# Side-chain requirements of a minibinder for RimM

The site on ribosome maturation factor RimM from Eubacteriales mixes nonpolar side chains with acidic residues and exposed loop backbone. A binder must cover the nonpolar surface while compensating any polar groups that it shields from water. Structures and binding outcomes here are all computed, with no experimental measurement.

Target sequence: MLDLIKIAKIVSGHGLNGEVKIFPYTDDLNGFKEYKKIYVDGEELEIISQKIASKFIVLKLKGFDYIDDVKRLIDKDAFIDKAQMPSLNEGEYYIHELIAMEVYSEANEFIGTVKDVMETGANHVLVVDHDGKEALIPFVKAFIKELDLKNKKIKVKLIEGIL

Starting binder sequence: SEAEDAARMRREFERARRIFRDQFGPPVEVDDDRMAREIGADPDDVEELDAFRDKAGRLVVLALTRAANGLPPRVILAVPPR

Co-folded model of the target and the binder:
Amino acid sequence: MLDLIKIAKIVSGHGLNGEVKIFPYTDDLNGFKEYKKIYVDGEELEIISQKIASKFIVLKLKGFDYIDDVKRLIDKDAFIDKAQMPSLNEGEYYIHELIAMEVYSEANEFIGTVKDVMETGANHVLVVDHDGKEALIPFVKAFIKELDLKNKKIKVKLIEGIL
Amino acid sequence: SEAEDAARMRREFERARRIFRDQFGPPVEVDDDRMAREIGADPDDVEELDAFRDKAGRLVVLALTRAANGLPPRVILAVPPR
């Protein structure tokens, strides 16, 4: 089973030769230079070329040569498999993988769900919906005891007063 | 751009400050330079720093740094060492 990461939305066709315009969900547009393929509705599509414009990226996909060929892709999300993502240092993760994960205490009590992740420039901070209120949990080893991306669960060490 | 990065970090800092004020109440007075060093920041790089006390009396520190010394602007959320 492929571990797929949502990376962009296909927003329209581009030009007459089967190119598509995509709007990235990530700020790192240069990462797209490394991607060889995307997945749309589970279908693997090979990237022949990409052109980075100011706010969007234009992809040429193998086998999509005309405007009509790309109609079925419009308004779909594009995914990449995790293996294509740049190598990560130990302890690193992609921010979109954390959204909607369930958060549990070390005693396996449900705390809440990750509704957002703050990008702090130093470390990420989880914004957890805990009984209708927001709580902040730094995403560092001192607080994060287990990370299960497959089952979408995070086990955290509770700090008195935070919850 | 650097200006956009700084504006983004300011917004994230303000969001965290609102969450902490709601959770912990108003910030407490601390020696900002000493507290910056305790959380691993150069005091000269810190634009704003607030410390809060949680319900157990532990300090929780929130800081906004400017871009400096090859580092991007950052929001730091830390529990200082005892």

The 82-residue binder lays helix 1 across target M118, L136 and I162. Strands 1 and 2 meet the target loop at I159–G161, while strand 3 runs beside target T120. Each variant is built from and compared with the incumbent, the best design so far. All mutations are in the binder.

## The central strands and their flanks

I19→M/R74→H is predicted to bind more weakly than the starting design. Binder I19, on helix 1, originally lies against target E134 and L136, and R74, on strand 3, meets target G121 and A122. The variant cannot be placed reliably, so its contacts are unknown, and the two effects cannot be separated.

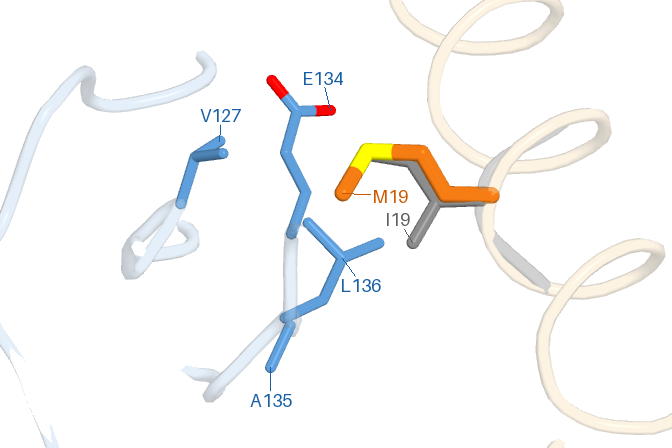
I19→M is overlaid on the earlier pose near target E134 and L136, with the old side chain gray, the new one orange and target residues blue. In every panel, a dashed line is a polar contact in that particular model; the text follows the consensus of the predictions, so the two can differ.

A56→I/V79→D is predicted to be damaging. In the incumbent, these loop residues rest against target E160 and graze target F143, respectively. A carboxylate beside an aromatic ring may be unfavorable, but the variant's placement is too uncertain to confirm this.

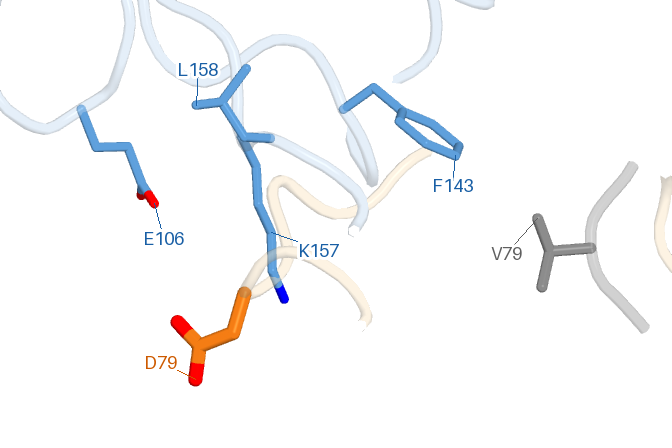
V79→D is overlaid on the earlier pose near target F143, K157 and L158.

F20→L/L77→F is predicted to bind more tightly and becomes the incumbent. Helix residue 20 still contacts target L136, and strand residue 77 still covers target V125, L136 and P138. Moving the ring from helix to strand may fit this nonpolar patch better, although neither mutation is tested alone.

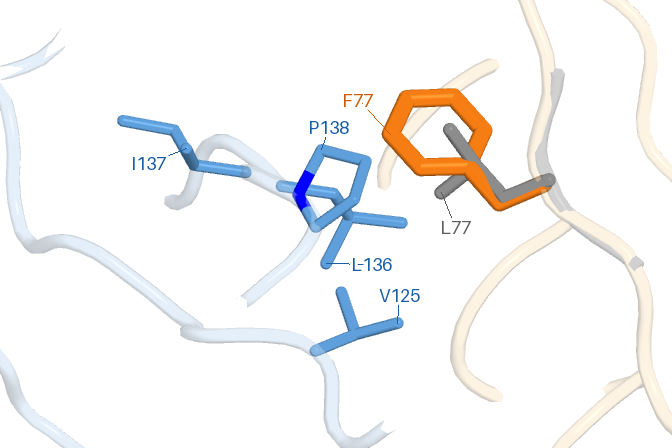
L77→F is shown beside target V125, L136 and P138, with the old binder overlaid on the new pose.

## The target loops around T120 and I162

D54→S is predicted to stabilize the complex and is carried forward. Serine keeps this strand 1 position against target G161 and adds a hydrogen bond to the backbone of target E160. Removing a negative charge near that glutamate may also help.

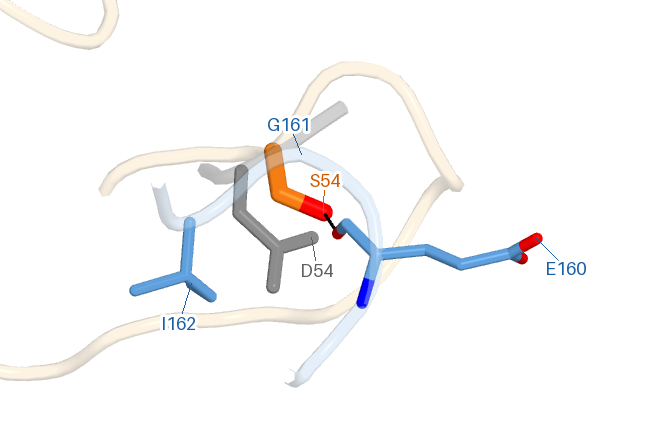
D54→S is shown with target E160, G161 and I162.

With V75→S, predicted binding is far weaker. Valine on strand 3 sits against target T120 and hydrogen-bonds to it through its backbone, whereas serine only brushes target T120 and G121. The β-branched side chain probably holds the strand in position for pairing. Contacts with target M118, F23 and F56 also disappear, despite a new salt bridge from binder R82 to target E160.

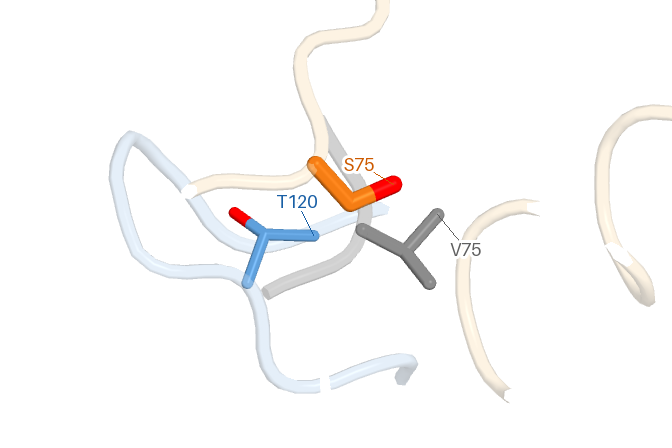
V75→S is shown with target T120.

Q23→F is predicted to be severely damaging. The helix 1 glutamine hydrogen-bonds to the backbone of target I162, which phenylalanine cannot do, and the ring instead contacts target L163. Binder S54 also loses its hydrogen bond. Nonpolar contact appears to be a poor substitute for satisfying this loop's backbone.

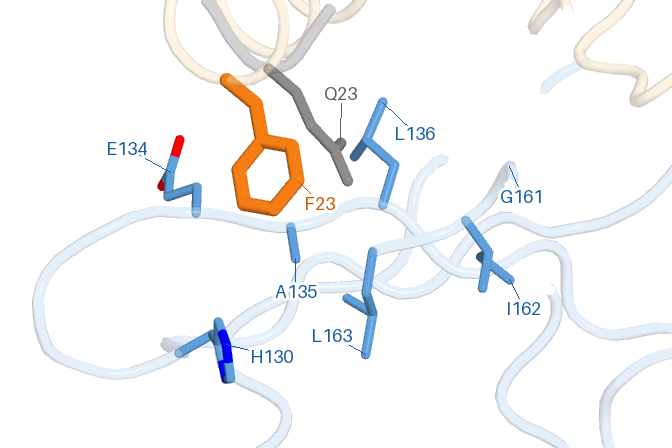
Q23→F is shown with target L136, I162 and L163.

M9→A/F24→Y, both on helix 1, is predicted to destabilize the complex. Alanine gives up methionine's contact with target T120, while tyrosine stays against target I162 and adds a hydrogen bond to its backbone. The binder shifts, and its V75 loses backbone pairing with target T120. Either mutation could be responsible.

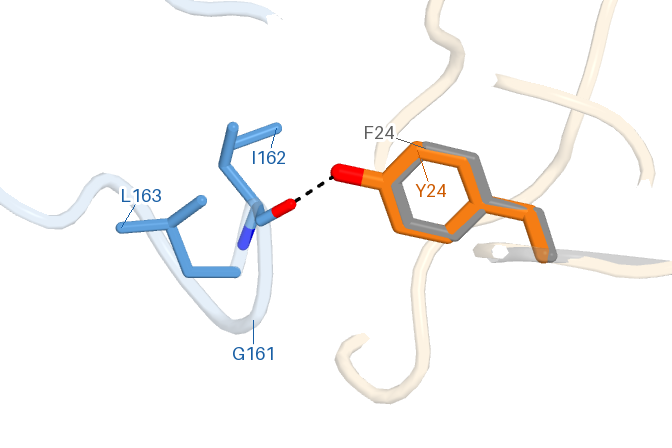
F24→Y is shown beside target G161, I162 and L163, with the old binder overlaid on the new pose.

## The binder's sheet and adjoining loop

R58→V/F77→Y is predicted to be tolerated, with about the same binding, and the incumbent stays. Valine on strand 2 preserves the contact with target I159, suggesting that arginine's charge is dispensable there. Tyrosine covers target V125, L136 and P138 as phenylalanine does, though it no longer reaches I137.

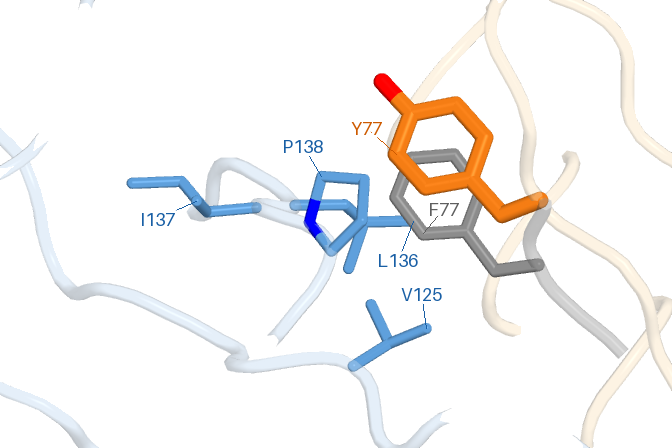
F77→Y is shown with target V125, L136, I137 and P138.

V60→G is predicted to bind more weakly. Valine on strand 2 only grazes target I162, and glycine makes no persistent contact. So small a contact hardly explains the result. Glycine's flexibility may instead loosen the binder's sheet.

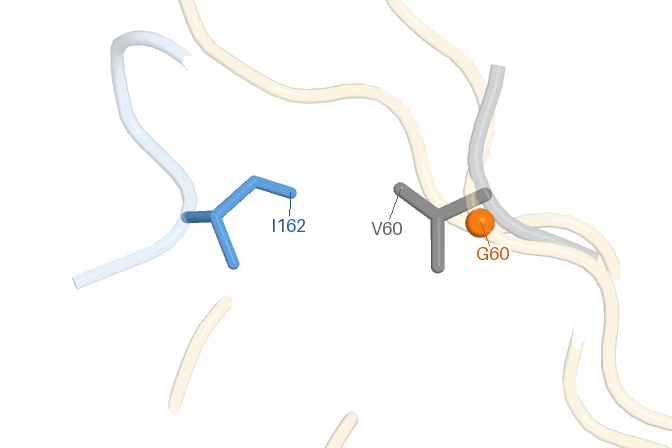
V60→G is shown with target I162.

Predicted binding is weaker with P72→Y. The loop proline rests on target F23, whereas tyrosine only skims target K9 and F23. Binder S54 also loses its hydrogen bond, although binder R8 gains a salt bridge to target E119. Proline's compact, rigid ring may set a loop shape that tyrosine cannot keep.

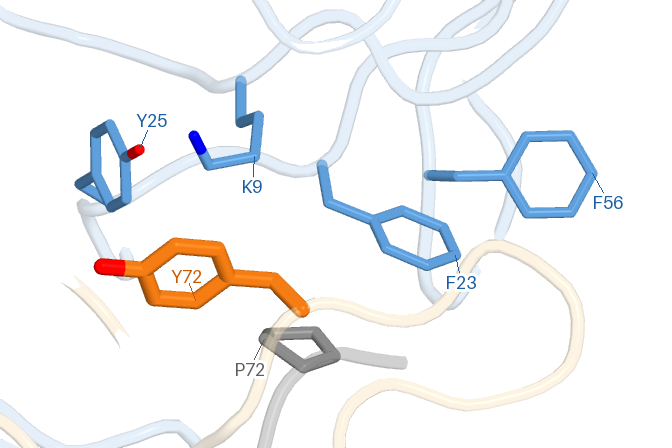
P72→Y is shown with target K9, F23, Y25 and F56.

## The surface around target M118

A16→I/R74→L is predicted to bind far more weakly. Helix residue 16 extends its contact from target M118 to L136 as well, and residue 74 stays against target G121. Elsewhere, binder I19, S54 and P72 lose interactions with target A135, E160 and F23, respectively. Extra bulk beneath the helix may disturb its seating, but losing the arginine could also contribute.

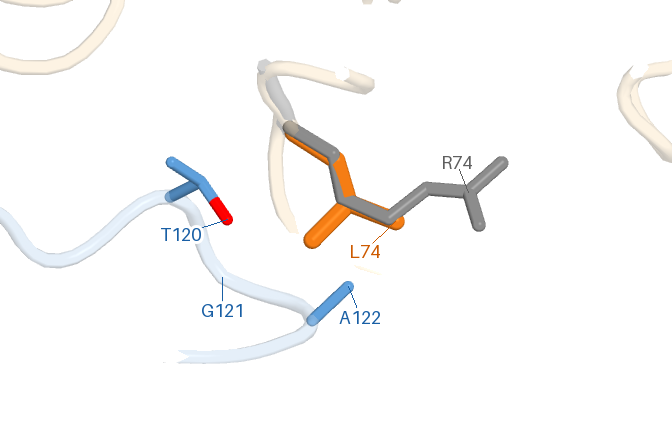
R74→L is shown beside target T120, G121 and A122, with the old binder overlaid on the new pose.

E12→I is predicted to be advantageous and joins the incumbent. Both side chains reach target M118 from helix 1, but isoleucine probably offers a better partner for methionine than a charged group does. Binder R15 now contacts target M118 too. The gain comes despite the loss of binder S54's hydrogen bond and of contacts with target F23 and F56.

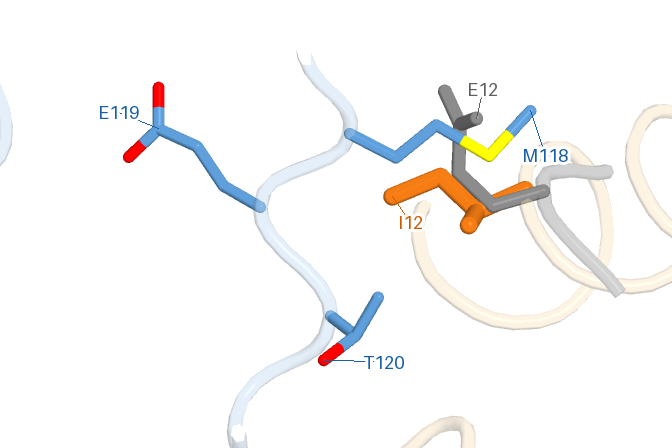
E12→I is shown with target M118, E119 and T120.

## The target's C-terminal loop and the rim at G121

S54→T leaves predicted binding essentially unchanged, so serine is retained. In this incumbent, serine lies only loosely against target E160, G161 and I162, while threonine settles on G161. Either small, neutral hydroxyl side chain appears to suit the position.

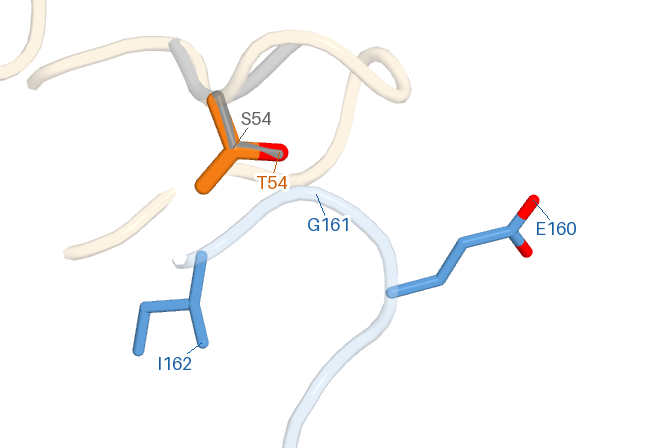
S54→T is shown beside target E160, G161 and I162, with the old binder overlaid on the new pose.

With F24→M/V60→F, predicted binding is stronger, and both mutations are kept. Methionine maintains the contact with target I162, while the new ring spans target F143 and I162, where valine made only glancing contact. Binder Q23 gains contact with target A135 and a hydrogen bond to the L136 backbone, and binder S54 regains its bond. Flexible methionine may make room for the ring, but the contributions are not isolated.

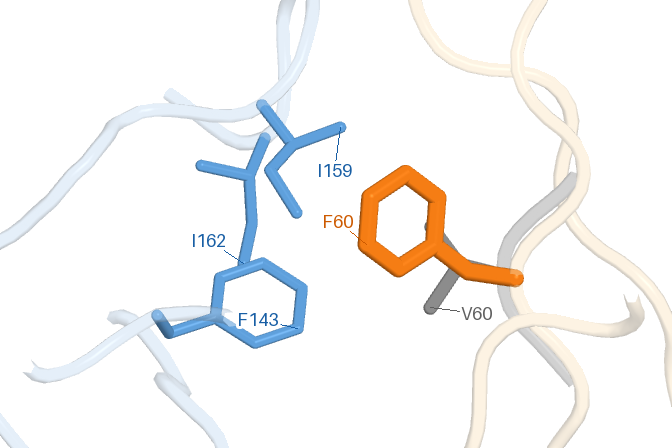
V60→F is shown beside target F143, I159 and I162, with the old binder overlaid on the new pose.

Q23→Y/F60→I is predicted to destabilize the complex greatly. Tyrosine touches target K133, I162 and L163 but forfeits glutamine's hydrogen bonds to the L136 and I162 backbone. Isoleucine keeps target I162 and trades F143 for I159. The parallel with Q23→F points to the lost amide, though removing the ring at position 60 may add to the cost.

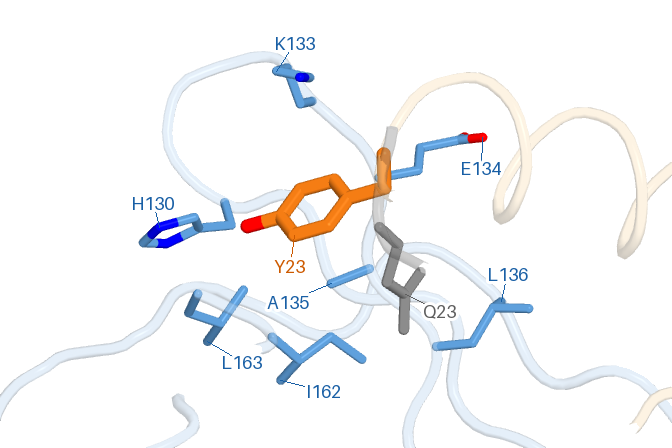
Q23→Y is shown with target K133, L136, I162 and L163.

R74→Y is predicted to bind more weakly. Arginine lies against target F23 and G121, whereas tyrosine keeps only G121. A long, flexible side chain may suit this rim, consistent with the earlier paired mutations to histidine and leucine.

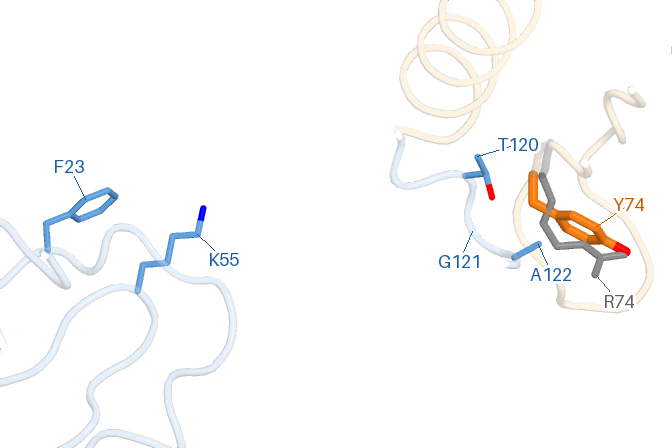
R74→Y is shown with target F23, G121 and A122.

## The assembled interface

The best design carries E12→I/F20→L/F24→M/D54→S/V60→F/L77→F. It is predicted to bind far more tightly than the starting design, and its interface is modelled with confidence.

Final binder sequence: SEAEDAARMRRIFERARRILRDQMGPPVEVDDDRMAREIGADPDDVEELDAFRSKAGRLFVLALTRAANGLPPRVIFAVPPR

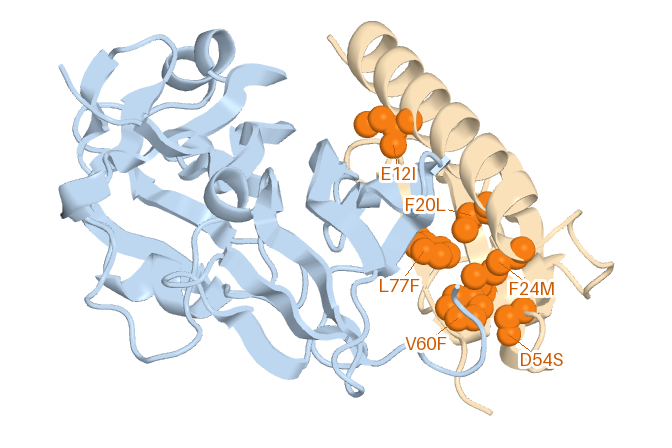
The final complex is shown with the target pale blue, the binder pale orange and side chains that differ from the start as orange spheres.

The predictions favor a fitted nonpolar surface, with binder I12 on target M118, I19 and L20 on target L136, and an aromatic residue at 77 over target V125 and P138. Binder M24 and F60, favored as a pair, together cover target I162 and F143. Hydrogen bonds to target backbone appear to anchor this surface, through the amide of binder Q23 and the pairing of binder V75 with target T120.

At the edges, the predictions favor serine or threonine at binder position 54, proline at 72 and arginine at 74. They disfavor aromatic residues at 23, serine at 75, glycine at 60 and tyrosine at 72 or 74. Added bulk at 16, alanine at 9 and aspartate at 79 also warrant caution, although each appears only alongside another mutation.